Q: Which surface does this antibody Fv cover on its target, a DUF600 family protein from Gammaproteobacteria?

Target: MSDQALYQKIGQLLVDAGPSNAREIVVRAELFSEGDGGKYEFDYIDNGGVLDWFTPDGRAVGDLTELLVQLRDYFLINDLTAGKGAWSGCEISLAVDKMKLGIKFNYDE

Starting Fv: VH: EVQLVQSGAEVKKPGSSVKVSCKASGGISINNNFSWVRQAPGQGLEWMGVIYPLIDKANYAQKFQGRVTITADESTSTAYMELSSLRSEDTAVYYCARDGFNPEEGDSWGQGTLVTVSS VL: NFMLTQPHSVSESPGKTVTISCTRSSGSIGSSLIQWYQQRPGSAPTTVIYENSNRGSGVPDRFSGSIDSSSNSASLTISGLKTEDEADYYCQSIDSSLKKYVFGGGTKLTVL

Here is the predicted structure of the unmutated complex.
């Protein structure tokens, strides 16, 4: 299971779950230590450059949580945290017009 | 700095197909979108299509829908464009172009591949 | 689903300033980002401007890009023109709803 396959699943999930007029989607996630859920904020910028928020359905949030837990496990198994231990959250950005995904990881706690 | 190196010139007969390759020296990530753009002699740039590796999807200009297939192979760092049912008006230089992952980078272009379609 | 229209040619003297326009036919010019490419005769295109106003690697400060919502256009401005700036220039954008690229028809810049 490569991290690239996980990024592709995350990207496709956000394309499907986001507003149809979104030019950019931003997700802020803090994962619970148990790995069974998280705290989420979902924002987007529309085609007119206006910032707003959205709420995806609970199935999409659940699927995203599973993907992020798998990505966190991937980082740990492959020693990709540079000695910082498991990341506790992330900020995901999707440029929908360019189909580009970025993830910034948070290690604080 | 990324270099895109394309396969060599080809001469093809009408009705045949051509597959042009484009190797990226720095590798490919899911955020590296590849376009194929052609230029007939004395003409402007004509966009043919793009591959979005993030969602494993290609989009094509309407003119080429059904004749063009664009793919990317991350394991070999190579993008491909295949154009079928060639005609004489398909004679052109075919360019690959890769967009930058980060805002600090602009697009990179391959050197071009001349495809000549003649009987 | 939109077109980008450029003048077919422009010309100006060395040391002067030229502006090449790129007008979007429908929808807002601000809906997606604009790239500009330079193509010298016999060469592959190279990036001059990406994402509206950022210069490509090695591109001099005298090249700049801008957006004008009121005319629904992007502009490439070249100040202090040099003979080596003589080339074809193309603008490019993305139709965000169709996820397809759109190129302008190109502008031949002559430096006289």

A: It covers a helix bearing Q4, Y7 and Q8, and a loop and strand from D97 to L101. Numbering is sequential along each chain; binder residues carry VH or VL, and unprefixed ones are the target's. All structures and binding effects here are computed, not measured, and may be mistaken.

Q: What about VH I30N, VH N102S and VL I94Y?

A: VH I30 rests against Q4, Y7 and Q8, VH N102 has no stable partner, and VL I94 grazes D97 and K98. The mutant is expected to reduce affinity and is dropped. Its placement is uncertain, so contacts cannot say why.

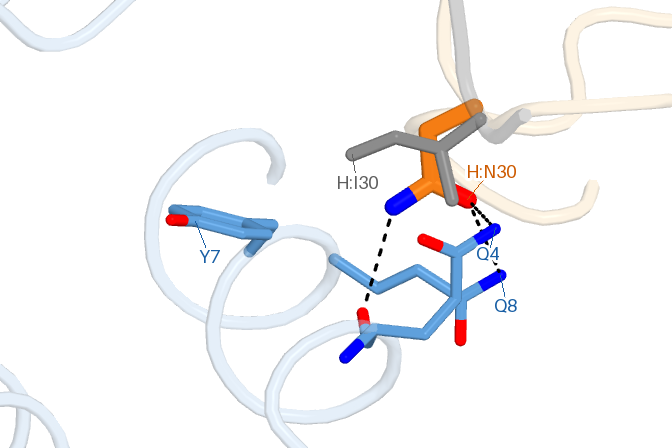
VH I30N near Q4, Y7 and Q8, with the old side chain gray, the new orange and target residues blue. In every panel, a dashed line is a polar contact in that particular model; the text goes by what most predictions agree on, which may be fewer bonds.

Q: And VL I94Y with VL K99W?

A: VL I94 skims D97 and K98, while VL K99 lies against M99. This pair is expected to enhance affinity and is kept. The tyrosine meets K98 and the tryptophan V15 and M99, so the rings probably bury more surface.

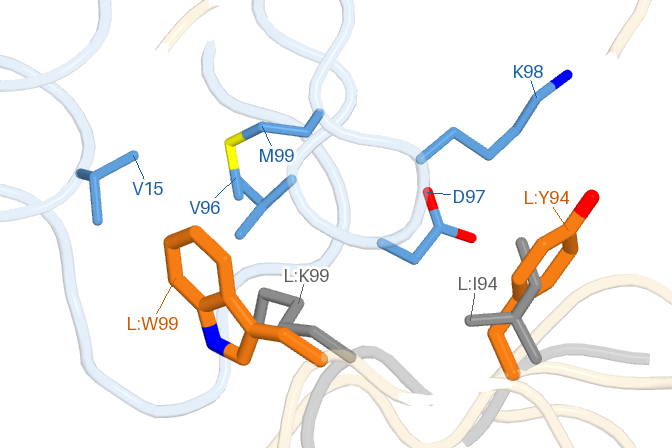
VL K99W and VL I94Y beside V15 and V96 to M99.

Q: What do VH L54I, VH G100P and VH N102D do?

A: VH L54 contacts G11 and M99 to L101, the VH G100 backbone hydrogen-bonds to K100, and VH N102 brushes that lysine. Affinity is expected to fall sharply, so none stays. No reliable pose emerges, though proline might distort CDR-H3.

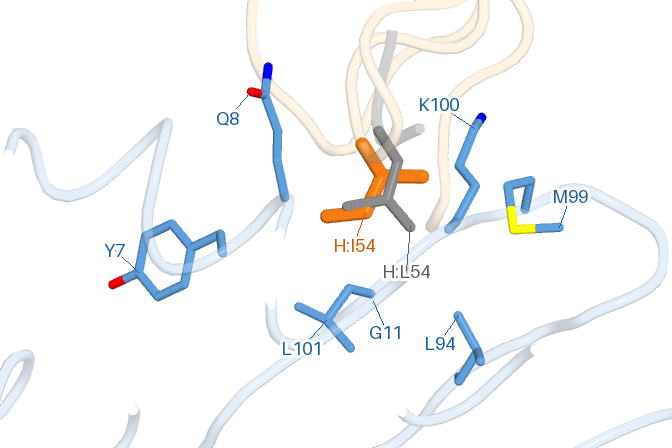
VH L54I among Y7, G11, M99 and L101.

Q: How about VH I30V, VH F101I and VH N102S?

A: VH I30 now touches Y7, and the other two graze K100. Together the mutations are expected to enhance affinity, and all carry forward. Valine contacts Q4 and Q8, isoleucine still grazes K100, and serine has no lasting partner. Smaller side chains may fit better, but none can be credited alone.

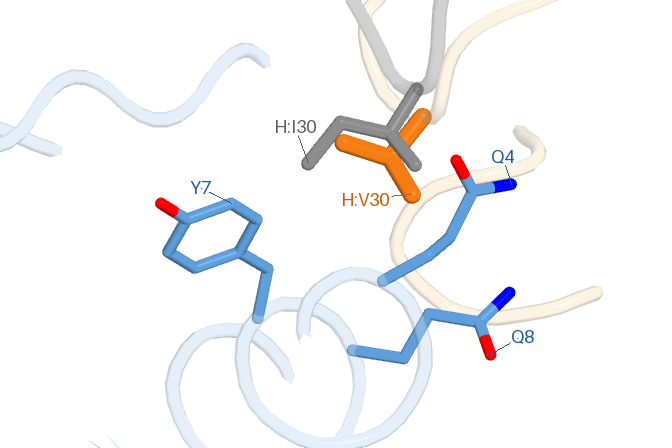
VH I30V beside Q4, Y7 and Q8.

Q: What follows from VH N31F, VH I55V and VL W99I?

A: VH N31 touches K100 and hydrogen-bonds to the L101 backbone. VH I55 contacts Q12 and M99; VL W99 touches M99 and bonds to the V96 backbone. The mutant is expected to reduce affinity greatly and is discarded. Phenylalanine reaches Y7 and L101 to I103, while the other two retain only M99. Losing both hydrogen bonds may outweigh the new packing.

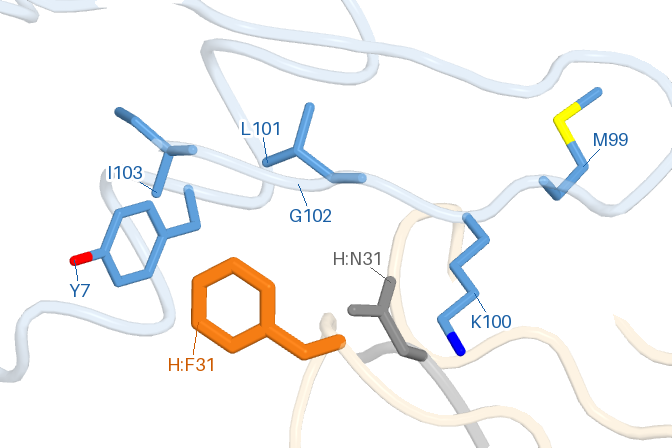
VH N31F near Y7 and M99 to I103.

Q: And VH N31L, VH E104D and VH G106A?

A: VH N31 has its bond to L101, while neither CDR-H3 residue holds a steady contact. These are expected to enhance affinity greatly, giving the best design so far. The pose shifts: leucine meets Q4 and Y7, aspartate forms a salt bridge with K104, and alanine stays free. VH I28 now pairs backbones with I103, and VH S29 hydrogen-bonds to K100. Plausibly, leucine settling on the helix lets CDR-H1 align with the strand, though no mutation is isolated.

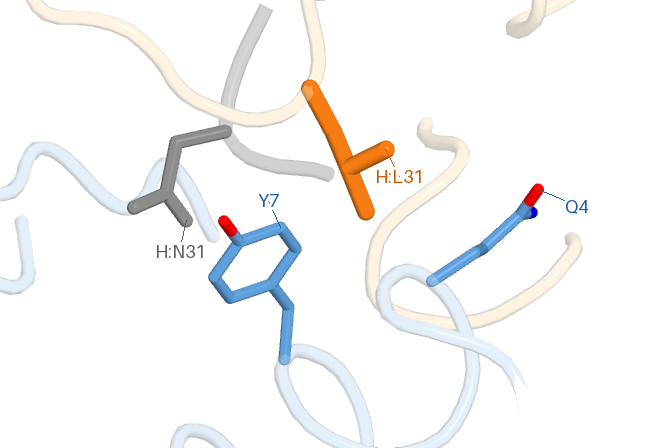
VH N31L beside Q4 and Y7, with the old binder laid onto the new pose.

Q: What of VH I28V, VH Y52F and VH S102T?

A: VH I28 pairs with I103 and touches K104, VH Y52 leans on K98, and VH S102 grazes E24. A large reduction in affinity is expected, so they are dropped. Phenylalanine adds M99, but valine and threonine lack stable contacts, and VH V30 loses its backbone bond to L101. CDR-H1 seems to peel off the strand.

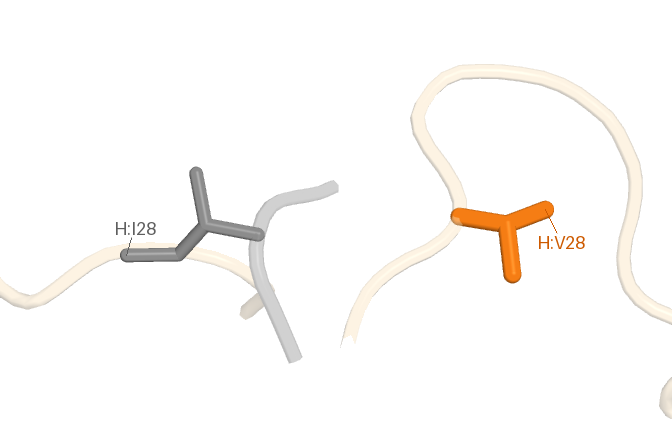
VH I28V, with the old binder laid onto the new pose and no target residue close enough to draw.

Q: How do VH N33D, VH Y52E and VH S102N fare?

A: VH N33 hydrogen-bonds to the K98 backbone, VH Y52 rests on that lysine, and VH S102 skims E24. They are expected to reduce affinity steeply and are not kept. The pose is unresolved, but acids near lysines evidently guarantee no benefit.

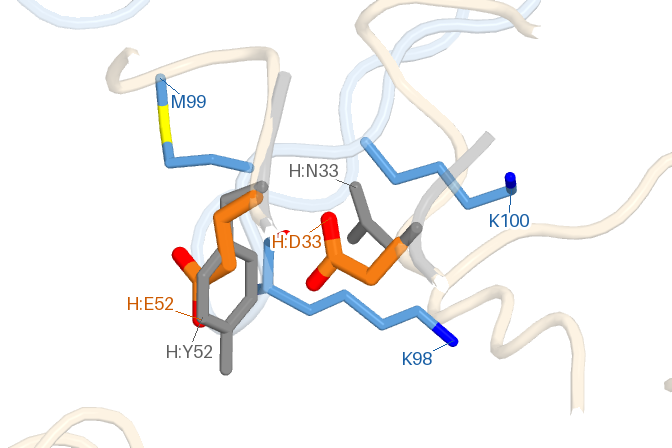
VH N33D and VH Y52E near K98, M99 and K100, overlaid on the earlier pose.

Q: And VH V30S, VH D104E and VL W99F?

A: VH V30 nestles among Y7, L101 and I103, VH D104 pairs with K104, and VL W99 covers K98 and M99. Expected affinity drops heavily, and the mutant is set aside. It cannot be placed reliably, though serine may be too polar for that hydrophobic patch.

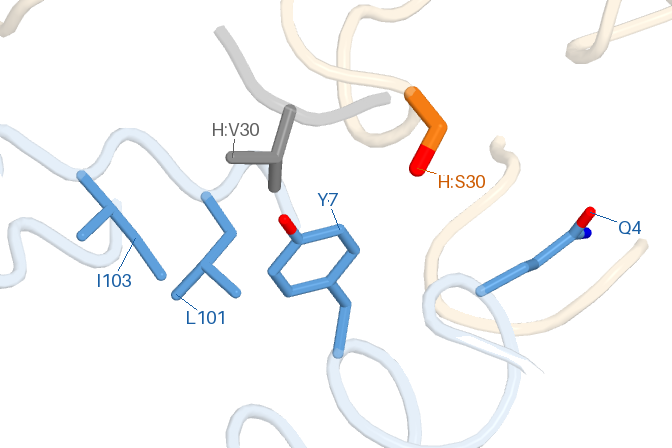
VH V30S near Y7, L101 and I103, overlaid on the earlier pose.

Q: What about VH Y52P with VL G30R?

A: VH Y52 contacts K98, and VL G30 brushes N47. The pair is expected to reduce affinity greatly and is rejected. Without a dependable pose, the cause stays open.

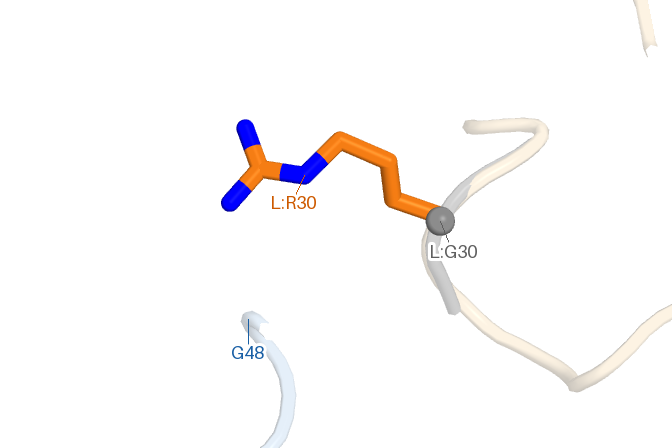
VL G30R near G48, overlaid on the earlier pose.

Q: And VH D56G with VH I101F?

A: VH D56 hydrogen-bonds to Q8, and VH I101 now sits against S93, A95 and K100. Much reduced affinity is expected, so neither stays. Glycine loses the bond, phenylalanine only skims K100 and L101, and the pose shifts, separating VH I28 from I103. The ring may be too bulky here.

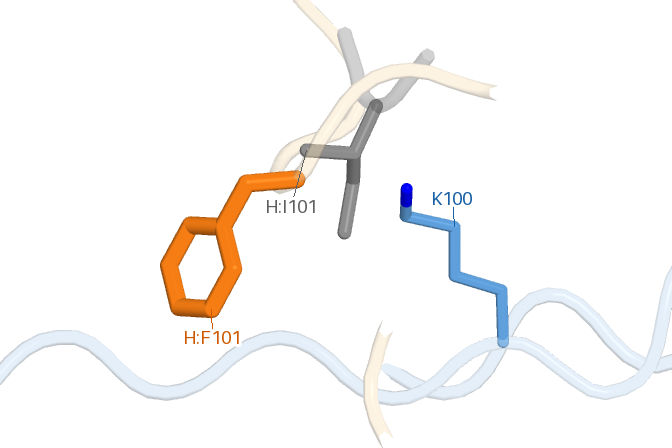
VH I101F beside K100, with the old binder laid onto the new pose.

Q: What happens with VH V30I, VH S102V and VL W99K?

A: VH V30 contacts Y7, L101 and I103, VH S102 grazes E24, and VL W99 covers K98 and M99. The mutant is expected to reduce affinity sharply and is dropped. In a shifted pose, isoleucine lies on Q4, Y7 and Q8, valine meets K100 and G102, and lysine keeps only M99. VH I28 loses its strand pairing, perhaps because the larger VH I30 fits poorly between helix and strand.

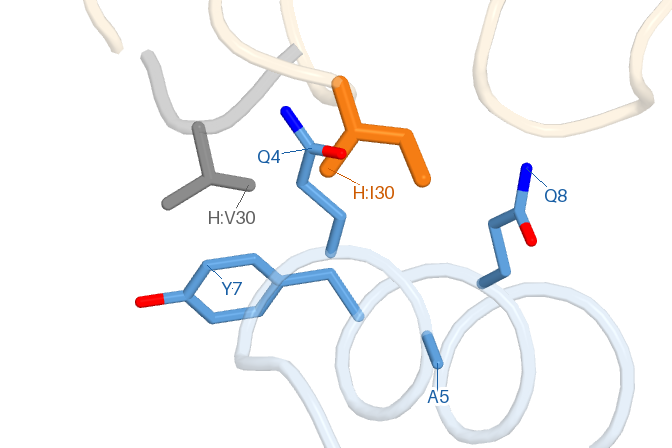
VH V30I near Q4, Y7 and Q8, with the old binder laid onto the new pose.

Q: How about VH L31Y, VH L54I and VH G100R?

A: VH L31 touches Q4 and Y7, VH L54 spans Y7, M99 and L101, and the VH G100 backbone bonds to K98. A steep loss of affinity is expected, so none is retained. Crowding is conceivable, but the pose is too uncertain to tell.

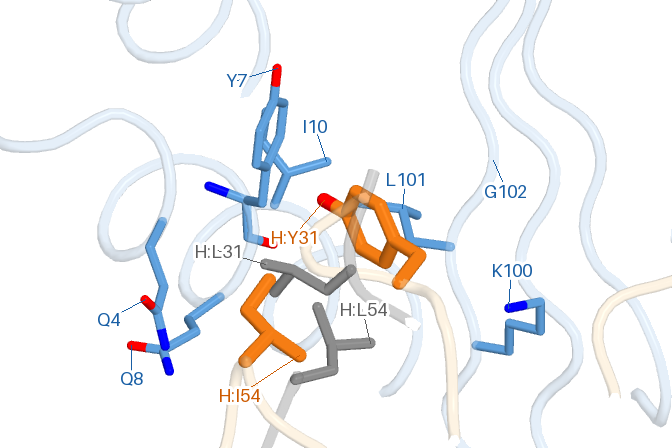
VH L54I and VH L31Y near Q4, Y7 and L101, overlaid on the earlier pose.

Q: And VH S29N, VH Y52F and VH I101P?

A: VH S29 bonds to K100, VH Y52 touches K98, and VH I101 contacts S93, A95 and K100. These are expected to reduce affinity greatly and are discarded. Phenylalanine adds M99, but asparagine has no stable partner and proline merely brushes K100 and L101. The CDR-H1 backbone bonds to L101 and I103 vanish, which likely contributes.

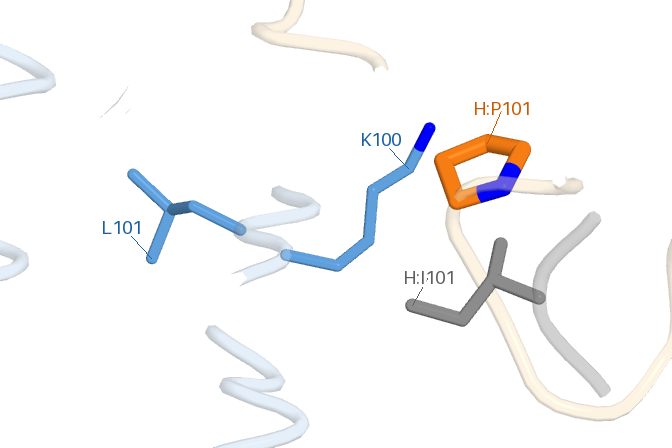
VH I101P near K100 and L101, with the old binder laid onto the new pose.

Q: What do VH P53E, VH L54F and VH G100K bring?

A: The backbones of VH P53 and VH G100 bond to Q8 and K98 respectively, and VH L54 touches Y7, M99 and L101. Affinity is expected to be far lower, so the mutant is dropped. No trustworthy pose is available to explain it.

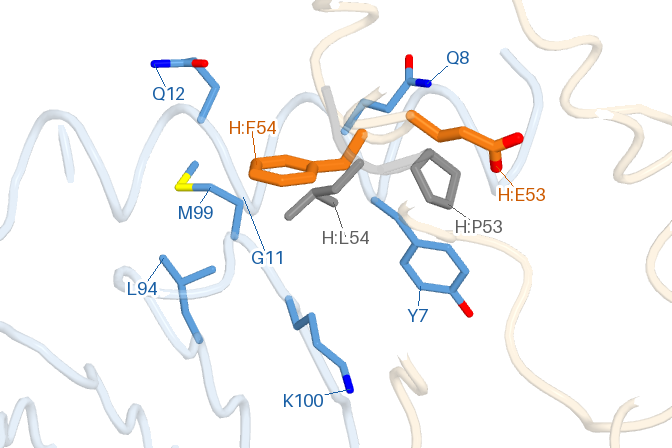
VH L54F and VH P53E near Y7, Q8, G11 and M99.

Q: And VH D56V with VH I101Y?

A: VH D56 bonds to Q8, and VH I101 lies on S93, A95 and K100. The pair is expected to reduce affinity heavily and is not kept. Tyrosine hydrogen-bonds to E24 and touches A95, K98 and K100, but valine only grazes Q8 and VH I28 leaves the strand. The new contacts apparently cannot repay those losses.

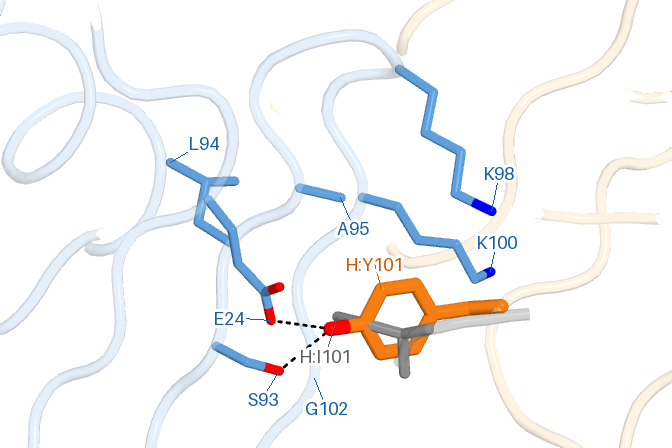
VH I101Y among E24, S93, A95, K98 and K100.

Q: Which design comes out best overall?

A: It combines VL I94Y and VL K99W with the VH mutations I30V, N31L, F101I, N102S, E104D and G106A. Together they are expected to enhance affinity greatly over the start, with a confidently modelled interface.

Final Fv: VH: EVQLVQSGAEVKKPGSSVKVSCKASGGISVLNNFSWVRQAPGQGLEWMGVIYPLIDKANYAQKFQGRVTITADESTSTAYMELSSLRSEDTAVYYCARDGISPDEADSWGQGTLVTVSS VL: NFMLTQPHSVSESPGKTVTISCTRSSGSIGSSLIQWYQQRPGSAPTTVIYENSNRGSGVPDRFSGSIDSSSNSASLTISGLKTEDEADYYCQSYDSSLWKYVFGGGTKLTVL

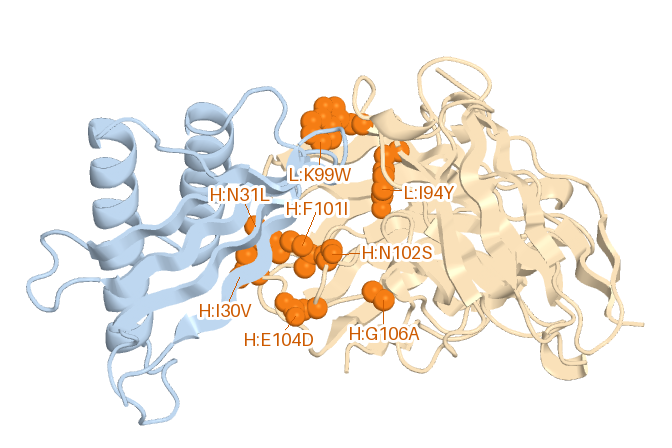
The final complex, target pale blue and binder pale orange, with side chains that differ from the start as orange spheres.

Q: What does this target want from a binder?

A: The predictions favor CDR-H1 lying along the target strand, with backbone bonds from VH I28 to I103 and VH V30 to L101. They favor aliphatic side chains at VH V30, VH L31 and VH L54 around Y7, and at VH I101 by A95. Aromatic VH Y52, VL Y94 and VL W99 cover the K98 and M99 region. Short polar side chains link VH S29 to K100, VH N33 to K98 and VH D56 to Q8, while acidic VH D104 and VL E51 pair with K104 and K98.

Because mutations come in groups, individual preferences remain inferences. Still, the predictions disfavor polar or larger replacements for VH V30, rings in place of VH I101, changes to VH L54 or VH G100, and combinations that pull CDR-H1 off the strand.